A face built mostly of β-strands, with few nonpolar side chains among many polar and charged ones, poses a chemical problem: a binder has to cover enough nonpolar surface while satisfying the groups it takes away from water. The site here was such a face on a DUF4873 domain-containing protein from Actinomycetota, and the binder was a 126-residue nanobody.

Target sequence: MTETMTETYTGPVRVLLTDGAVLTTGQAQLEPDPETGSWRGTLQVLRGTAVAGKALVVDIEIPGGGKGRAQLVPVGEQGDRSYSKVIGLGSRPF

Starting nanobody: QVQLVESGGGSVQAGGSLRLSCAASGNTGIIVRLGWFRQAPGKEREGVAALNPWFGSTYYADSVKGRFTVSLDNAKNTVYLQMNSLKPEDTALYYCAAKLPGFGRRPLLESEYDYWGQGTQVTVSA

Structure prediction before any mutation:
Amino acid sequence: MTETMTETYTGPVRVLLTDGAVLTTGQAQLEPDPETGSWRGTLQVLRGTAVAGKALVVDIEIPGGGKGRAQLVPVGEQGDRSYSKVIGLGSRPF
Amino acid sequence: QVQLVESGGGSVQAGGSLRLSCAASGNTGIIVRLGWFRQAPGKEREGVAALNPWFGSTYYADSVKGRFTVSLDNAKNTVYLQMNSLKPEDTALYYCAAKLPGFGRRPLLESEYDYWGQGTQVTVSA
């Protein structure tokens, strides 16, 4: 169990429309998806942002400029945060 | 603001089966991992099995692979641990735990979990 290392990303991201326009920033926890060979994770944004509570296809950009396309699926809210699951649709940004 | 209540513990002879249940309530939609842990007398608590309710991934400790199965009933917000071919060394207090979004790479590491149940006792006699 403890001997397996998986590249992951936890930290800030930019959320972009597929035409490159920045919708918002957020916090993400991203990992490889062993079932599909793509990637997956979670995204937290502030409630009331353009992304909050919406099913969208976006690009997720990490510091350093890596980008990956993903579908967002809203899963709930706690406090001032809105949570979405992140379903990668190709190359990972990390 | 997640509450977890385990049930289904009891006594069984070696080779027998039990099914544990863990009912989750509160803000369950944002749970990213549900895990089962156990603590035998005089030992540290150890991870047994875990499940990602969003993506369906399951994880098992080597000592229980092939004998234990973790599953989820989303309609009831209840995670189950089916324990087959039980051995005396499976005797322990079994806990359910939940992880909210955040850093975590080890599904069976107890420090990654945010909410815990009270535990249910499993006793396996020879």

All structures were computed, and every shift in binding reflects how a structure prediction model rated the interface rather than a measurement. Numbering is sequential along each chain, with no antibody scheme applied. Each design made one change to the running best, initially the starting nanobody.

## Design 1: p.Tyr59Arg

The binder's Tyr59, in CDR2, only grazed the target's Arg40. With p.Tyr59Arg, predicted affinity stayed about the same, and the change was not kept. The arginine made no lasting target contact, suggesting that this position was too peripheral for a like charge to matter.

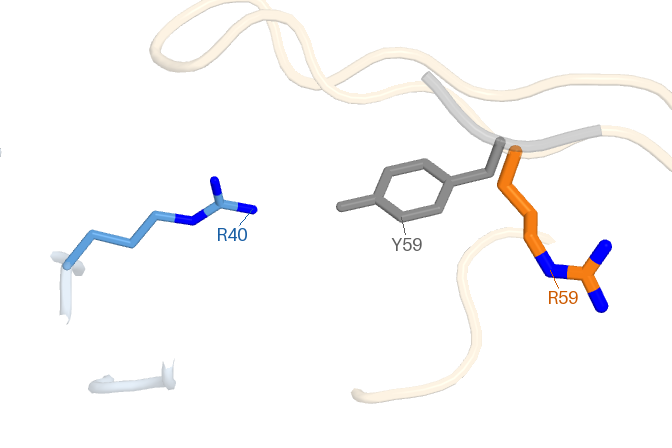
Close-up of p.Tyr59Arg with target Arg40, showing the old side chain in gray, the new one in orange and the target in blue. Here and below, any dashes link polar atoms that lie close in one sampled model; a bond that most other predictions lack is treated as absent in the text.

## Design 2: p.Arg106Leu

The binder's Arg106, in CDR3, had no stable contact with the target. The p.Arg106Leu variant's modelled engagement likely remained steady, leaving the running best in place. Leucine found no partner either, so the lost charge had probably done little for the interface.

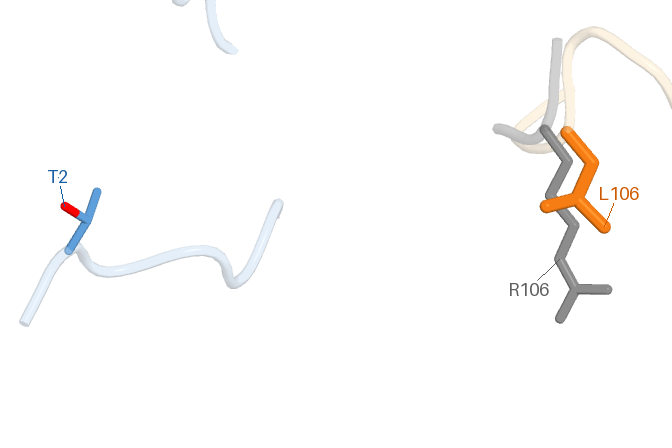
Close-up of p.Arg106Leu with target Thr2.

## Design 3: p.Phe55Asn

The binder's Phe55, in CDR2, lay against the target's Arg40 and Lys85. The p.Phe55Asn change amounted to a large downgrade in predicted binding and was dropped. The variant could not be placed reliably on the target. An aromatic ring can cover the long carbon stems of arginine and lysine and attract their charges through cation–π interactions, and a small amide presumably did neither well.

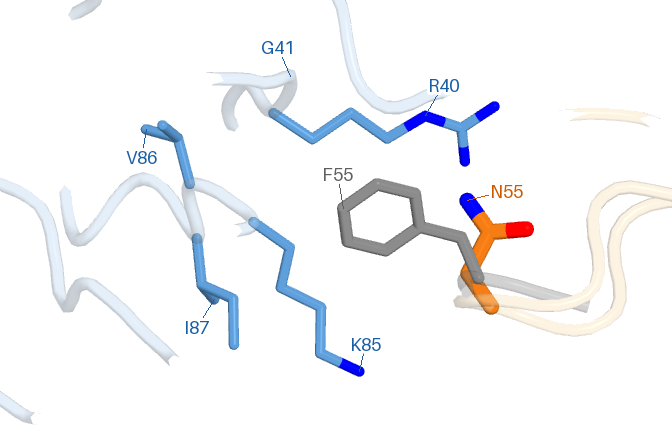
Close-up of p.Phe55Asn, laid onto the running best's pose, with target Arg40, Gly41, Lys85, Val86 and Ile87.

## Design 4: p.Arg106Gln

Next, p.Arg106Gln put a neutral polar group in place of the binder's unengaged Arg106. Seemingly, computed affinity was about that of the running best, and arginine stayed. Glutamine also formed no persistent contact. Charged, nonpolar and polar residues had now fared alike here, as expected of a side chain outside the interface.

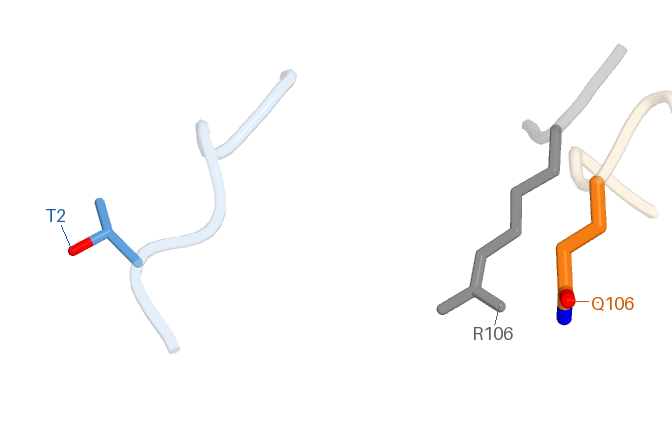
Close-up of p.Arg106Gln with target Thr2.

## Design 5: p.Phe55Tyr

With p.Phe55Tyr, the binder ring resting on the target's Arg40 and Lys85 gained a hydroxyl. This made little difference to predicted binding and was not adopted. Tyrosine covered the same target residues, which suggests that the ring was what counted. Elsewhere, binder Tyr115 gained a hydrogen bond to target Gln78, while binder Ser57 lost one to target Arg40.

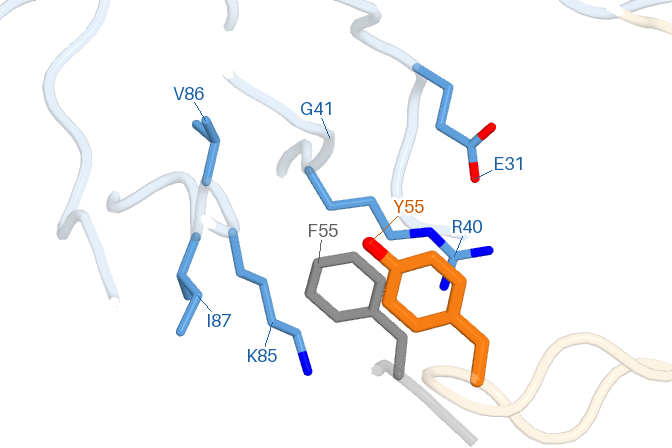
Close-up of p.Phe55Tyr with target Glu31, Arg40, Gly41, Lys85, Val86 and Ile87.

## Design 6: p.Pro101Val

The binder's Pro101, in CDR3, sat against the target's Thr42 and Tyr83. Predicted affinity for the p.Pro101Val variant went down, so proline was retained. No dependable binding arrangement emerged. Valine is similarly small and nonpolar, so the missing ingredient may have been proline's ring, which restrains the backbone and fits well against aromatic side chains.

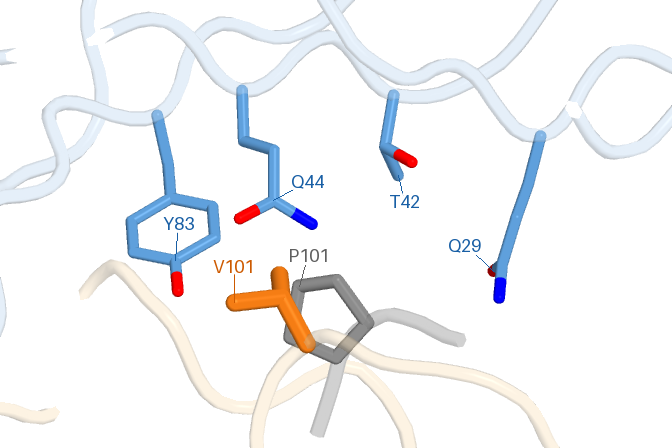
Close-up of p.Pro101Val with target Gln29, Thr42, Gln44 and Tyr83.

## Design 7: p.Gly102His

The binder's Gly102, also in CDR3, hydrogen-bonded through its backbone to the target's Gln29. The p.Gly102His variant's modelled engagement likely faded, and it was set aside. Histidine only brushed Gln29, and the binder's Asn27 lost its hydrogen bond to target Gln78. Adding a bulky side chain may have shifted the loop enough to disturb CDR1 as well.

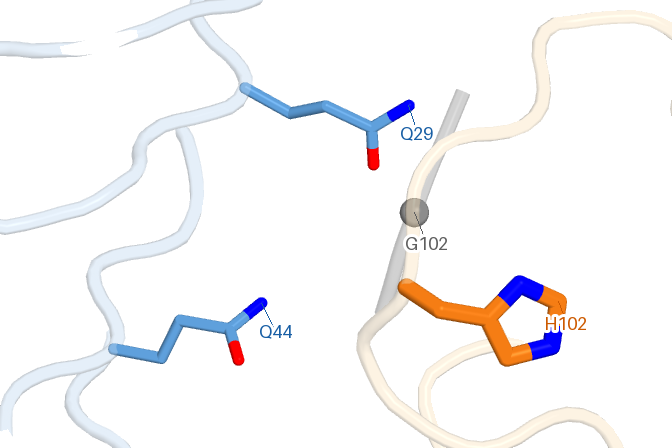
Close-up of p.Gly102His with target Gln29 and Gln44.

## Design 8: p.Phe103Leu

The binder's Phe103, in CDR3, made only glancing contact with the target's Thr10. The p.Phe103Leu change was roughly neutral for predicted binding and was not carried forward. Leucine touched Thr10 just as lightly, so the ring seemed dispensable. Binder Arg105 gained a hydrogen bond to the backbone of target Tyr9 and a salt bridge to target Glu31, with no evident net benefit.

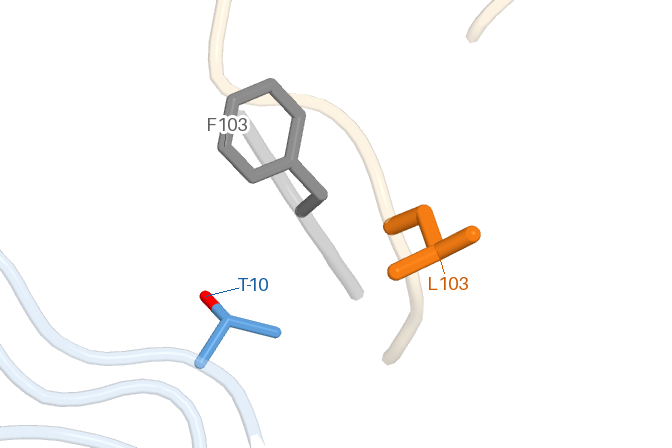
Close-up of p.Phe103Leu with target Thr10.

## Design 9: p.Trp54Arg

The binder's Trp54, in CDR2, spread across the target's Thr42, Val75, Ser84 and Lys85. Seemingly, the p.Trp54Arg variant's computed affinity was far below that of the running best, and tryptophan stayed. The model could not settle on a bound position. Arginine probably failed to replace the broad indole surface, and it would also have brought a positive charge close to Lys85.

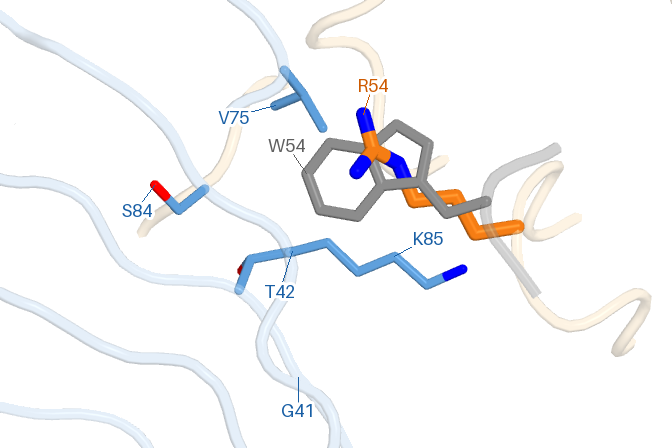
Close-up of p.Trp54Arg with target Gly41, Thr42, Val75, Ser84 and Lys85.

## Design 10: p.Asn27Gln

The binder's Asn27, in CDR1, hydrogen-bonded to the target's Gln78 and to the backbone of its Glu77. Lengthening it with p.Asn27Gln hurt predicted binding badly, and the change was discarded. The resulting complex was too uncertain to read contacts from. Since both residues carry an amide, the likely cause was reach, with the extra methylene moving that group out of register with its partners.

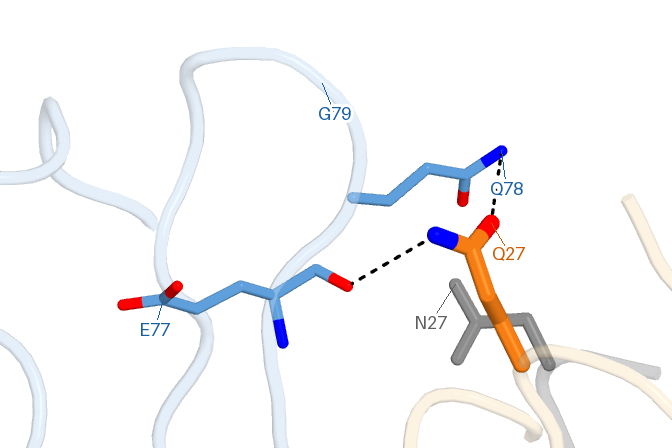
Close-up of p.Asn27Gln with target Glu77, Gln78 and Gly79.

## Design 11: p.Phe55Glu

With p.Phe55Glu, an acid replaced the binder ring that covered the target's Arg40 and Lys85. Predicted affinity fell steeply, and the running best stood. The model offered no trustworthy placement. Although opposite charges might have paired, this result and the asparagine one suggest that the spot needed a broad ring more than a polar partner.

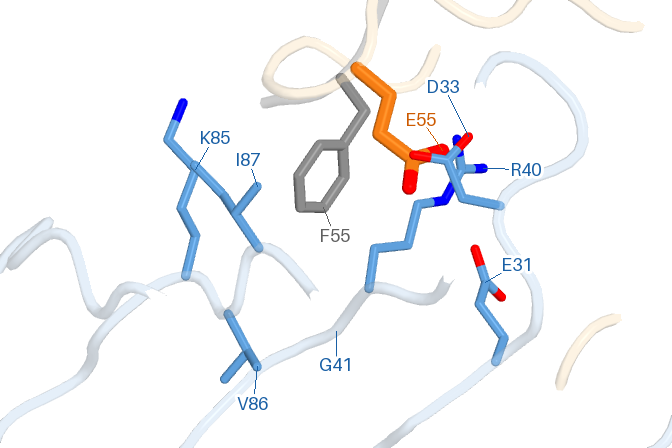
Close-up of p.Phe55Glu, laid onto the running best's pose, with target Glu31, Asp33, Arg40, Gly41, Lys85, Val86 and Ile87.

## Design 12: p.Leu108Tyr

The binder's Leu108, in CDR3, leaned on the target's Met1. The p.Leu108Tyr variant's modelled engagement likely intensified, and it became the running best.

Tyrosine itself held no steady contact with the target. However, binder Arg105 gained hydrogen bonds to the backbones of target Tyr9 and Leu30, and binder Phe55 now also met target Gly41. Binder Ser57 lost its bond to target Arg40. The benefit may have come indirectly from a repositioned CDR3, but the contacts did not establish a cause.

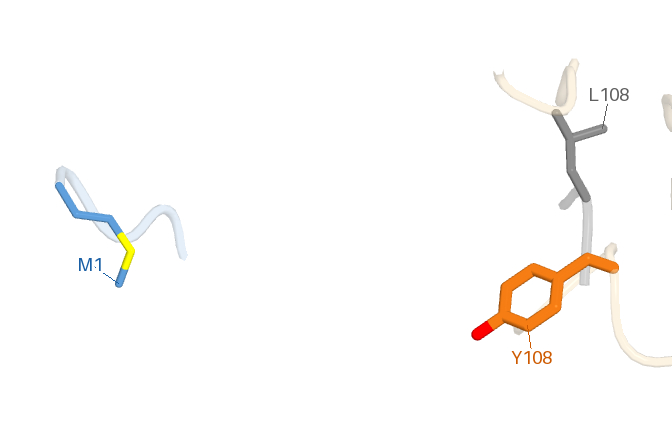
Close-up of p.Leu108Tyr with target Met1.

## Design 13: p.Ile30Gly

The binder's Ile30, in CDR1, nestled among the target's Val75, Gly76, Gln78 and Tyr83. Made on the Tyr108 background, p.Ile30Gly was a severe downgrade to predicted binding and was not kept. The nanobody no longer had a well-defined position on the target. Removing the side chain presumably left this partly nonpolar patch uncovered and may also have loosened the loop.

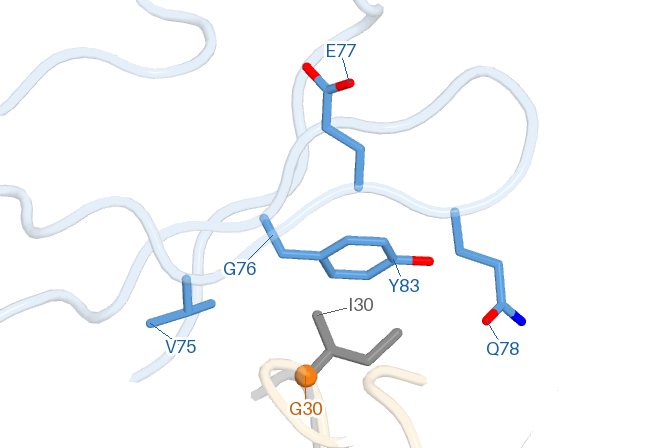
Close-up of p.Ile30Gly, laid onto the running best's pose, with target Val75, Gly76, Glu77, Gln78 and Tyr83.

## Design 14: p.Tyr115Trp

In the running best, the binder's Tyr115, in CDR3, hydrogen-bonded to the target's Gln78. Seemingly, computed affinity with p.Tyr115Trp was about the same, and tyrosine remained. Tryptophan only skimmed Gln78, while binder Gly102 regained its backbone hydrogen bond to target Gln29. Either the tyrosine's bond was worth little or the recovered one made up for it.

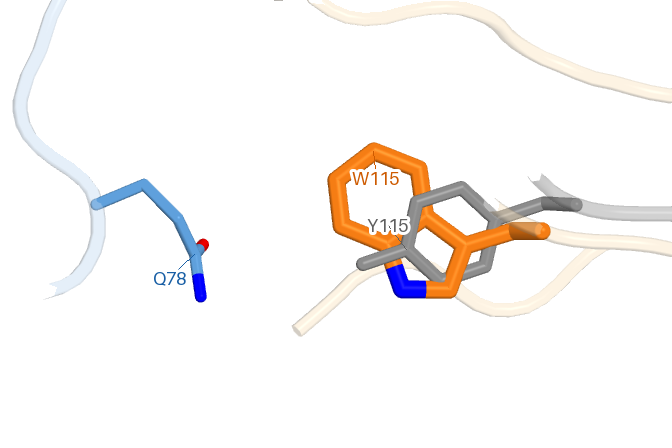
Close-up of p.Tyr115Trp with target Gln78.

## Design 15: p.Phe55Trp

The binder's Phe55 now rested on the target's Arg40, Gly41 and Lys85. Enlarging its ring with p.Phe55Trp helped predicted binding, and this design, which also carried Tyr108, became the running best.

Tryptophan lay against Arg40 and Lys85 and picked up no new partners. Its wider, electron-rich face plausibly covered these basic side chains better. That reading fitted the whole series, in which phenylalanine and tyrosine were comparable while asparagine and glutamate fared far worse.

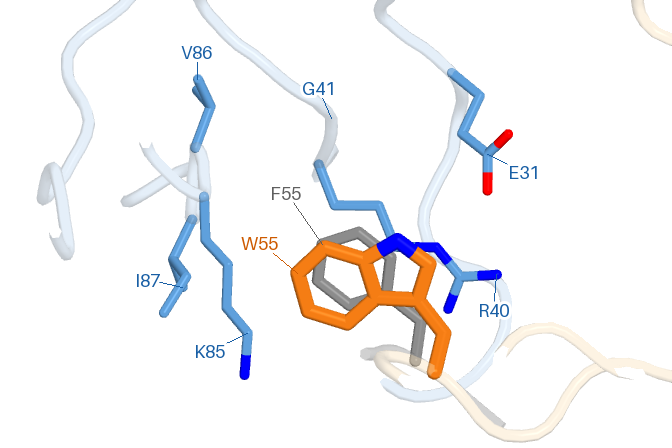
Close-up of p.Phe55Trp with target Glu31, Arg40, Gly41, Lys85, Val86 and Ile87.

## Design 16: p.Tyr115Leu

With p.Tyr115Leu, an aliphatic side chain replaced the binder tyrosine that hydrogen-bonded to the target's Gln78. Predicted affinity went down, and the change was dropped. Leucine kept no regular target contact, and binder Asn27 also lost its bond to Gln78. Because tryptophan had been tolerated without hydrogen-bonding there, a large ring may have helped by supporting the arrangement around Gln78.

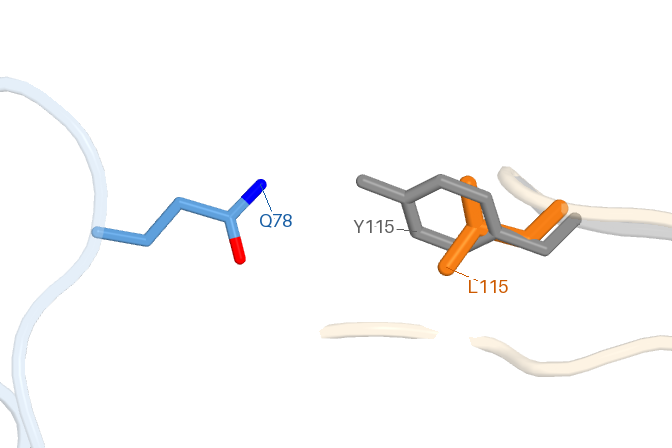
Close-up of p.Tyr115Leu with target Gln78.

## The resulting nanobody

The overall best was design 15, which combined p.Leu108Tyr with p.Phe55Trp. It had a confidently modelled interface and was predicted to bind far better than the starting nanobody.

Final sequence: QVQLVESGGGSVQAGGSLRLSCAASGNTGIIVRLGWFRQAPGKEREGVAALNPWWGSTYYADSVKGRFTVSLDNAKNTVYLQMNSLKPEDTALYYCAAKLPGFGRRPYLESEYDYWGQGTQVTVSA

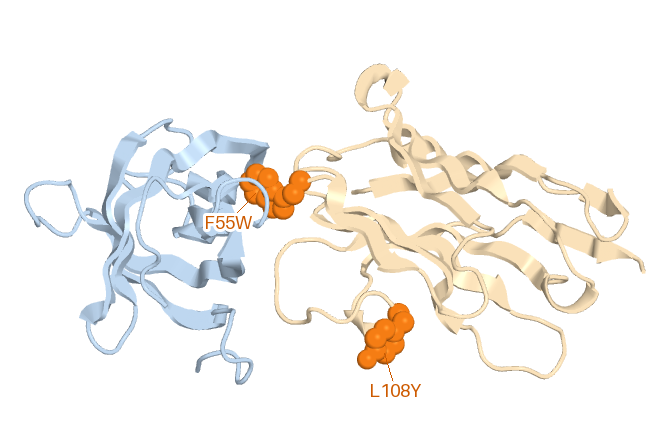
The whole final complex, with the target in pale blue, the binder in pale orange and the side chains that differ from the start as orange spheres.

## What the target wants from a binder

The predictions favored aromatic cover in CDR2: binder Trp54 over target Thr42, Val75 and Lys85, and a ring at binder position 55, preferably tryptophan, over target Arg40 and Lys85. In CDR1, they favored the nonpolar bulk of Ile30 against the target patch around Val75 and Tyr83, and the short amide of Asn27 beside target Glu77 and Gln78.

In CDR3, they favored Pro101 against target Thr42 and Tyr83, glycine at 102, an aromatic residue at 115 near target Gln78, and tyrosine at 108, apparently for an indirect effect. Binder Arg105 ended up hydrogen-bonded to target Thr8, Tyr9, Thr10 and Leu30 and salt-bridged to Glu31, although it was never varied. Binder positions 59, 103 and 106 tolerated the changes tried.

The predictions argued against replacing the binder's CDR2 rings with small polar or charged side chains, lengthening Asn27, stripping Ile30, opening the Pro101 ring, adding bulk at 102 or putting leucine at 115.